Student: The target is a two-component system response regulator from Actinomycetes: MLSPAVATRLMGQVRAPAREELSQREIEVLTLVARGGTNEDAAAKLFISEATVKTHLLHAYAKRGVNDRAAAVALALRRGLIELD

The starting nanobody, numbered sequentially along its chain, is: QVQLVESGGGLVQPGGSLRLSCAASGSGGRILGSGWYRQAPGKQRELVAHIFSYGNTRYADSVKGRFTISRDNAKNTVYLQMNSLKPEDTAVYYCNEERFRSLRSNPNGLYYLDSWGQGTQVTVSS

Here is the predicted structure of the unmutated complex.
Amino acid sequence: MLSPAVATRLMGQVRAPAREELSQREIEVLTLVARGGTNEDAAAKLFISEATVKTHLLHAYAKRGVNDRAAAVALALRRGLIELD
Amino acid sequence: QVQLVESGGGLVQPGGSLRLSCAASGSGGRILGSGWYRQAPGKQRELVAHIFSYGNTRYADSVKGRFTISRDNAKNTVYLQMNSLKPEDTAVYYCNEERFRSLRSNPNGLYYLDSWGQGTQVTVSS
Repeated sequence: MLSPAVATRLMGQVRAPAREELSQREIEVLTLVARGGTNEDAAAKLFISEATVKTHLLHAYAKRGVNDRAAAVALALRRGLIELD
Repeated sequence: QVQLVESGGGLVQPGGSLRLSCAASGSGGRILGSGWYRQAPGKQRELVAHIFSYGNTRYADSVKGRFTISRDNAKNTVYLQMNSLKPEDTAVYYCNEERFRSLRSNPNGLYYLDSWGQGTQVTVSS
């Protein structure tokens, strides 16, 4: 059972720094994949490589303290960084 | 809001040509690409041609060499030149445009806008 002090420290260690914002490219990639697009589809629409799409996703995951695409999309929607119809 | 209005459809004999136009109204944001889809009775809508904002194009195998997509950015209009028309090309043709726009509530946020026209009928028959 975690004490309040331990819980506060763990929360601090998990949070991304307050000043790390998603880049414009990261938001663009997240927006396209949130619509169900593949990395290939996003790459074609943005005129970048699939490897670059993957790199943007990994950087977005790190900045948001998440581990996968679904979590990154859900967080971006909740924070008002992207909208779907 | 972006509204797309197709024109140029009609009745044509096999071997004939038609040029479809799709005029977009509305501004702002960043266009990702535009395309033409078609749907024949009893069939699913299928991609015919797509043009990306950077100029590259993509065509369905069934229309390669016969159809050409192009865009006039000054007029916000996408064209589909259809040559050597066949009865199998008979369908309702829909234009589509994809763009990003900034969110009003968060200028760093994005909205993906997938716009469709109402369709224009193309009938190829003797």

Tutor: Every structure and outcome here is a model's prediction, plausible but unverified by measurement.

Student: How does a mutant with p.Tyr54Thr, p.Leu110Tyr and p.Tyr111Asp fare?

Tutor: In CDR2, Tyr54 meets target Phe47 and the Ala44 backbone. In CDR3, Leu110 lies against target Ile27 and Glu28, pairing backbones with Leu81 and Glu83, while Tyr111 contacts Glu83 and Asp85. The mutant ranks far worse than the start and cannot be placed reliably. Asp111 may repel those acids, but no change is isolated.

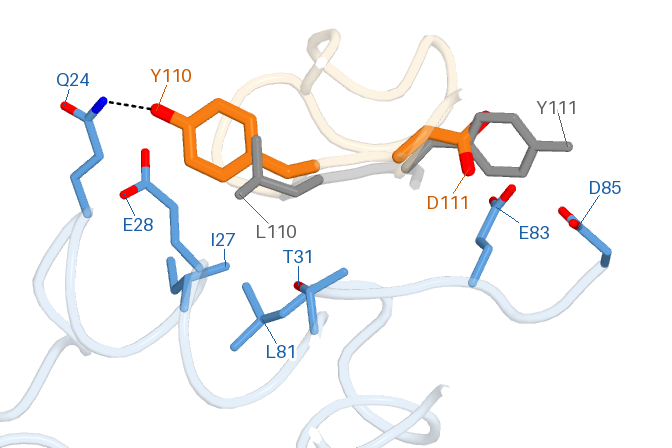
Binder changes p.Leu110Tyr and p.Tyr111Asp near target Ile27, Glu28, Glu83 and Asp85, with old side chains gray, new ones orange and target residues blue. Only one of the repeated predictions is pictured each time, with dashes for its possible hydrogen bonds; the description keeps to bonds found in a majority of the models.

Student: What about p.Phe52Asn in CDR2?

Tutor: Phe52 rests against target Ala44 and Lys45. This one ranks worse. Asn52 hydrogen-bonds to the Ala44 backbone while binder Tyr54 loses that bond, probably poor compensation for the ring's packing. The start remains the incumbent.

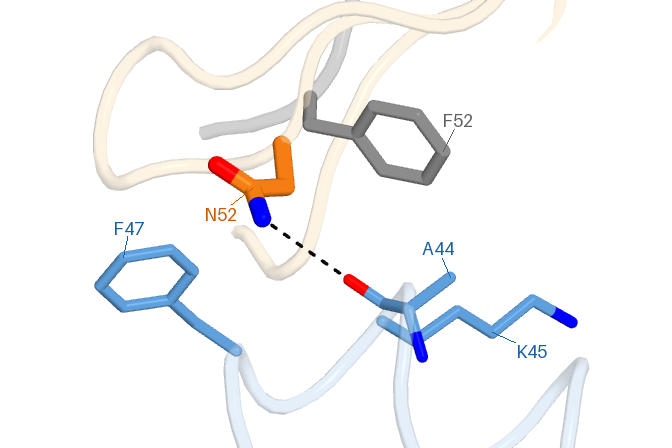
p.Phe52Asn beside target Ala44, Lys45 and Phe47.

Student: And p.Ser102Pro, p.Ser105Arg and p.Leu113Gln?

Tutor: None of these CDR3 residues has a lasting target contact. The mutant ranks better and becomes the incumbent. Arg105 forms a salt bridge with target Glu83, while Pro102 and Gln113 make no consistent contact. Charge pairing or a stiffer loop could help, but the credit is shared.

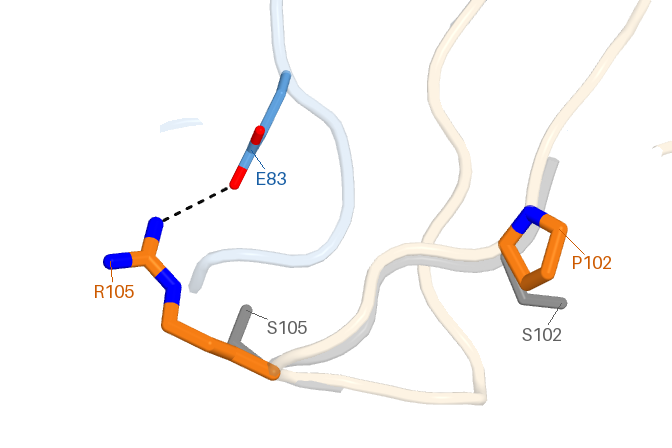
p.Ser105Arg and p.Ser102Pro with target Glu83.

Student: Next, p.Leu103Thr with p.Tyr112Asp?

Tutor: In CDR3, Leu103 leans on target Ile82 and Glu83, and Tyr112 on Leu32 and Arg35. The pair ranks far worse, with no trustworthy binding arrangement. Both changes remove nonpolar surface, which may be the cost.

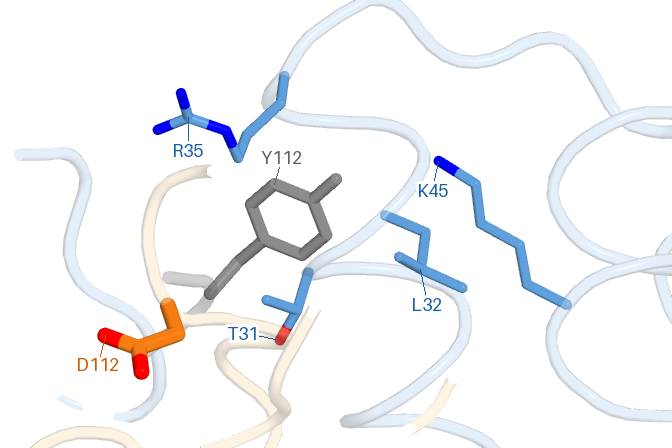
p.Tyr112Asp, overlaid on the earlier pose, near target Thr31, Leu32, Arg35 and Lys45.

Student: What does p.Tyr111Arg do?

Tutor: Tyr111 touches and hydrogen-bonds to target Asp85. Arginine ranks better and joins the incumbent. It lies along Glu83 and salt-bridges Asp85, so positive charge seems to suit this acidic end of the target. Binder Tyr112 gains hydrogen bonds to Arg35 and the Glu83 backbone, although Arg105 loses its bridge.

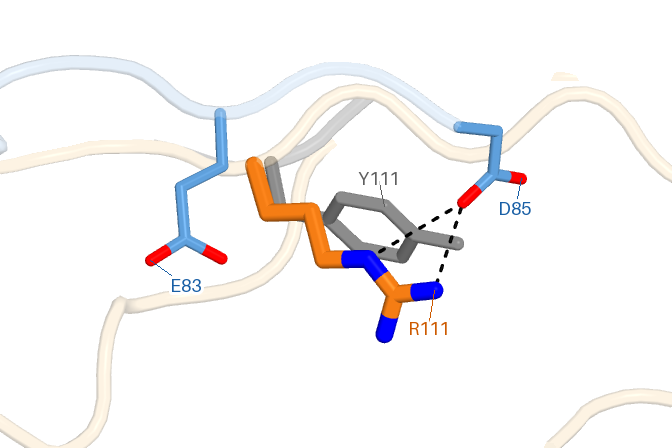
p.Tyr111Arg beside target Glu83 and Asp85.

Student: How about p.Glu98Lys and p.Tyr112Leu?

Tutor: Glu98, in CDR3, bridges target Arg35 and Lys45. Tyr112 contacts Leu32 and Arg35 and pairs backbones with Glu83 and Asp85. Together the changes rank worse. Lys98 still touches Lys45, but the bridges vanish, and Leu112 keeps only Leu32. Like charges and reduced contact could both contribute.

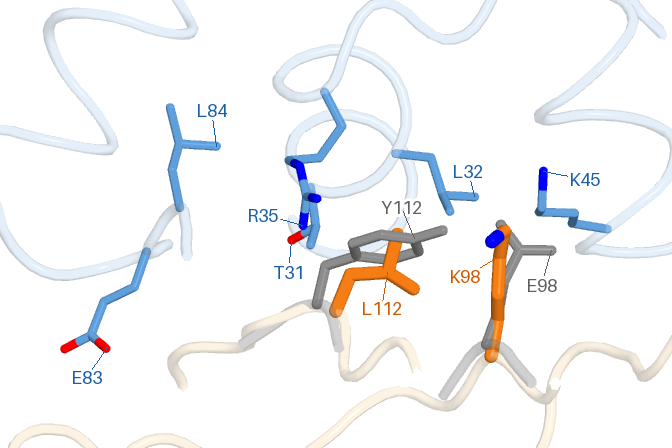
p.Tyr112Leu and p.Glu98Lys near target Leu32, Arg35, Lys45 and Glu83.

Student: Then p.Leu103Pro with p.Asn108Lys?

Tutor: Leu103 sits against target Glu83, and Asn108, also in CDR3, grazes Gln24, Ile27 and Leu81. This mutant ranks better, so both changes carry forward. Lys108 salt-bridges target Glu21. Pro103 only brushes Glu83, but the backbones of binder Arg104 and Arg105 now hydrogen-bond to it, and Arg104 bridges Asp85. The new charge, a reshaped loop or both may be responsible.

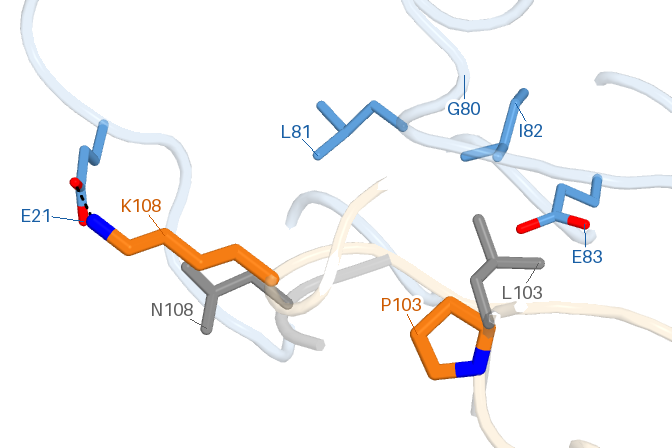
p.Asn108Lys and p.Leu103Pro near target Glu21, Leu81 and Glu83.

Student: Suppose we have p.Arg105Ser, p.Lys108Asn and p.Arg111Tyr?

Tutor: These restore starting residues where Arg105 bonds to target Glu83 through its backbone, Lys108 bridges Glu21 and Arg111 bridges Asp85. The combination ranks worse than the incumbent. Ser105 and Tyr111 still make hydrogen bonds, but the bridges go, along with binder Arg104's. That suggests the positive charges help collectively.

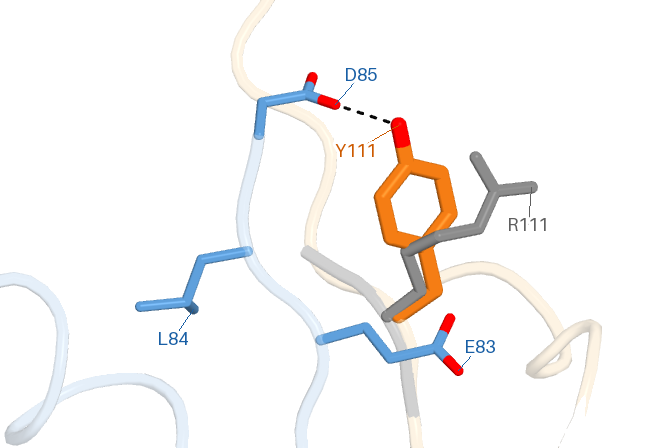
p.Arg111Tyr beside target Glu83, Leu84 and Asp85.

Student: What of p.Glu98Asp, p.Phe100Gln and p.Leu110Ile?

Tutor: Glu98 bridges target Lys45, CDR3's Phe100 covers Glu28, Thr31, Leu32 and Leu46, and Leu110 meets Ile27 and Glu28 while pairing with the target's last strand. The trio ranks far worse, and the model finds no dependable placement. Shorter reach, a missing ring or altered branching could each spoil the fit.

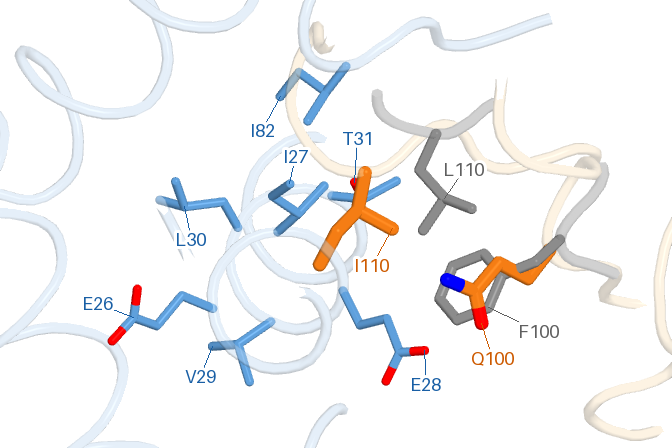
p.Leu110Ile and p.Phe100Gln, overlaid on the earlier pose, near target Ile27, Glu28 and Thr31.

Student: And p.Asp114Leu?

Tutor: Asp114, late in CDR3, now only skims target Arg35. Leucine ranks about the same, so the incumbent stays. Leu114 just grazes Asp85, suggesting a peripheral position. Binder Tyr54 also shifts from target Ala44 to Leu46.

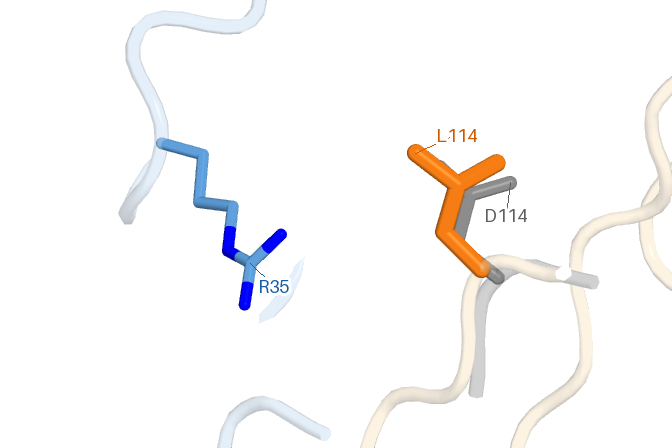
p.Asp114Leu with target Arg35.

Student: What about p.Tyr112Thr?

Tutor: Tyr112 spans target Thr31, Leu32 and Arg35, with backbone bonds to Glu83 and Asp85. With threonine, the design ranks far worse. Thr112 hydrogen-bonds to Arg35 and keeps Thr31 and Glu83, but loses Leu32 and the Asp85 bond, and other CDR3 contacts fall away. The tyrosine ring probably fills this site and steadies the loop.

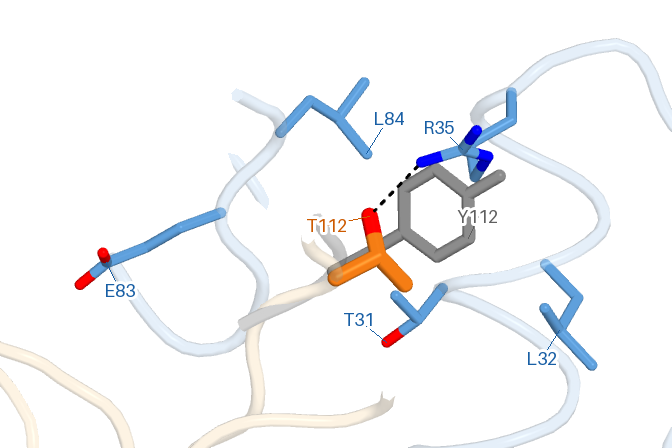
p.Tyr112Thr near target Thr31, Leu32, Arg35 and Glu83.

Student: How do p.Arg58Lys, p.Arg105Gly and p.Gln113Leu fare?

Tutor: Arg58, in CDR2, grazes target Ala44, Arg105's backbone bonds to Glu83, and Gln113 touches Asp85. They rank worse as a set. Leu113 keeps its contact, but Lys58 has no persistent partner and Gly105 loses the backbone bond. Glycine may loosen the loop, though it isn't tested alone.

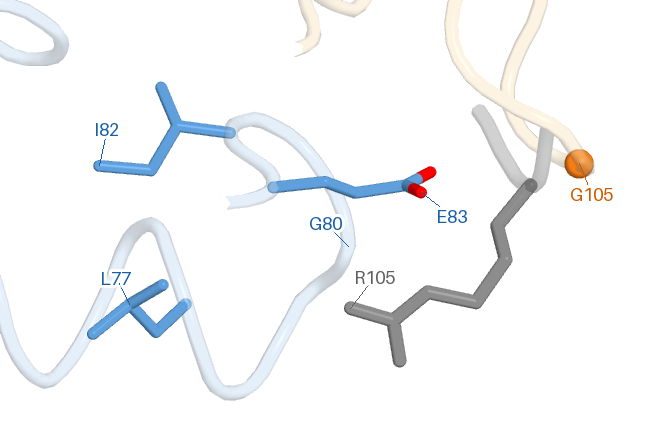
p.Arg105Gly near target Leu77, Gly80, Ile82 and Glu83.

Student: And p.Gly109Val?

Tutor: Gly109, in CDR3, lightly touches target Ile27 and Leu81. Valine ranks far worse. It presses against Glu83, while binder Arg104 and Arg105 lose their backbone bonds to that residue and Asn106 leaves Leu81. The loop likely needs glycine's small size or backbone freedom.

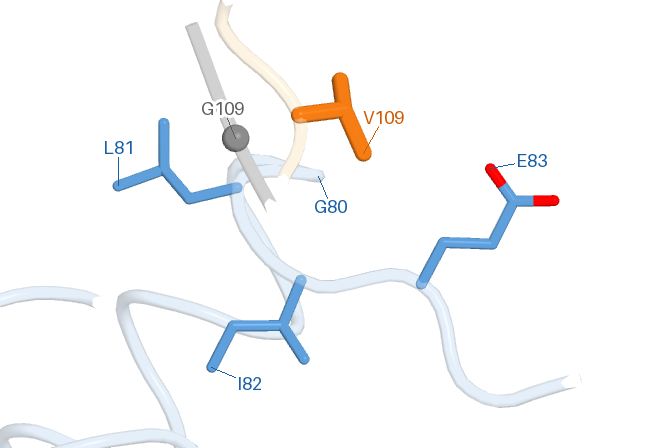
p.Gly109Val beside target Gly80, Leu81, Ile82 and Glu83.

Student: What happens with p.Tyr54Trp and p.Phe100His?

Tutor: Tyr54 contacts target Ala44 and Phe47, and Phe100 covers Glu28, Thr31, Leu32 and Leu46. This pair ranks far worse, yielding no credible arrangement. Tryptophan may be too bulky or histidine too polar, so simply keeping rings seems insufficient.

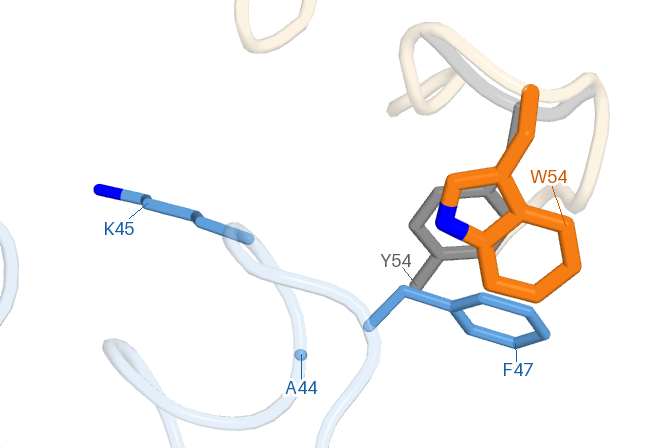
p.Tyr54Trp, overlaid on the earlier pose, near target Ala44, Lys45 and Phe47.

Student: What about p.Leu110Tyr alone?

Tutor: Leu110 nestles against target Ile27 and Glu28, pairing backbones with Leu81 and Glu83. The mutant ranks far worse. Tyr110 keeps all that and adds hydrogen bonds to Gln24 and Glu28, while binder Phe100 loses target Leu46. These contacts don't explain so large a drop, though the ring may crowd the site.

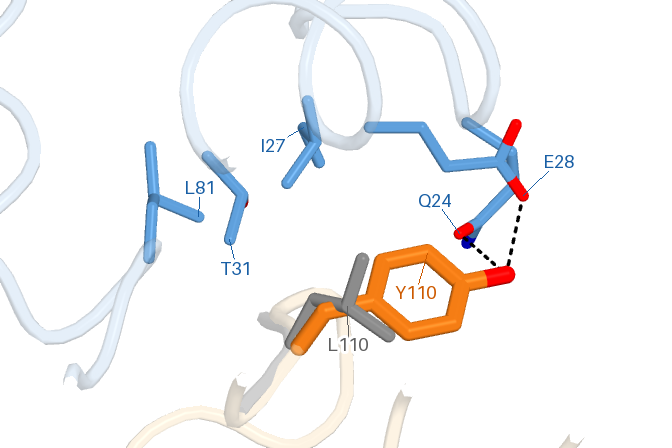
p.Leu110Tyr among target Gln24, Ile27, Glu28, Thr31 and Leu81.

Student: And p.Tyr54Thr, p.Pro103Lys and p.Tyr112Trp?

Tutor: Tyr54 meets target Ala44 and Phe47, Pro103 brushes Glu83, and Tyr112 spans Thr31, Leu32 and Arg35. Against the incumbent this ranks far worse, and its position is unresolved. Resizing either tyrosine or freeing the loop could be responsible.

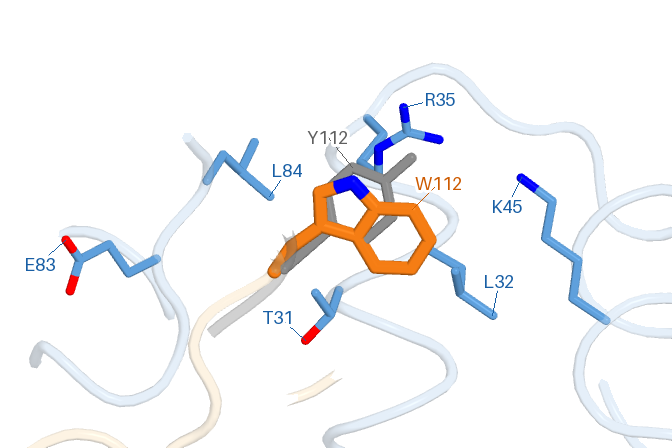
p.Tyr112Trp near target Thr31, Leu32, Arg35 and Lys45.

Student: Which design is best overall?

Tutor: The incumbent, carrying p.Ser102Pro, p.Leu103Pro, p.Ser105Arg, p.Asn108Lys, p.Tyr111Arg and p.Leu113Gln. It ranks far better than the start, with a confidently predicted interface: QVQLVESGGGLVQPGGSLRLSCAASGSGGRILGSGWYRQAPGKQRELVAHIFSYGNTRYADSVKGRFTISRDNAKNTVYLQMNSLKPEDTAVYYCNEERFRPPRRNPKGLRYQDSWGQGTQVTVSS

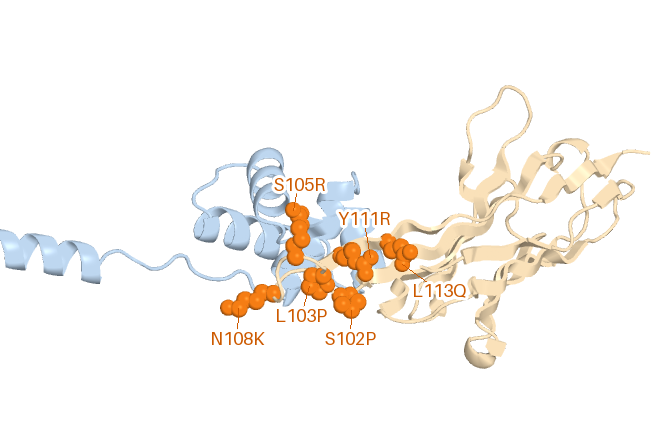
The final complex, with the target pale blue, the binder pale orange and side chains differing from the start as orange spheres.

Student: So what does this target want from a binder?

Tutor: The predictions favor a CDR3 that pairs backbones with target Leu81, Glu83 and Asp85 through binder Leu110 and Tyr112, whose side chains rest on the helix running from Ile27 to Arg35. They favor glycine at binder 109 and phenylalanine at 52, against target Ala44 and Lys45. Binder Tyr54, Glu98 and Phe100 also look worth keeping, though they are only changed in combinations.

Around that core, they favor positive side chains facing target acids: Arg111 at Asp85, the clearest single gain, with Arg104 beside it and Lys108 at Glu21. Position 114 appears tolerant. The changes to avoid, by these predictions, are bulk at 109, a ring at 110, a small residue at 112 and loss of the ring at 52, even where the replacement brings a new hydrogen bond.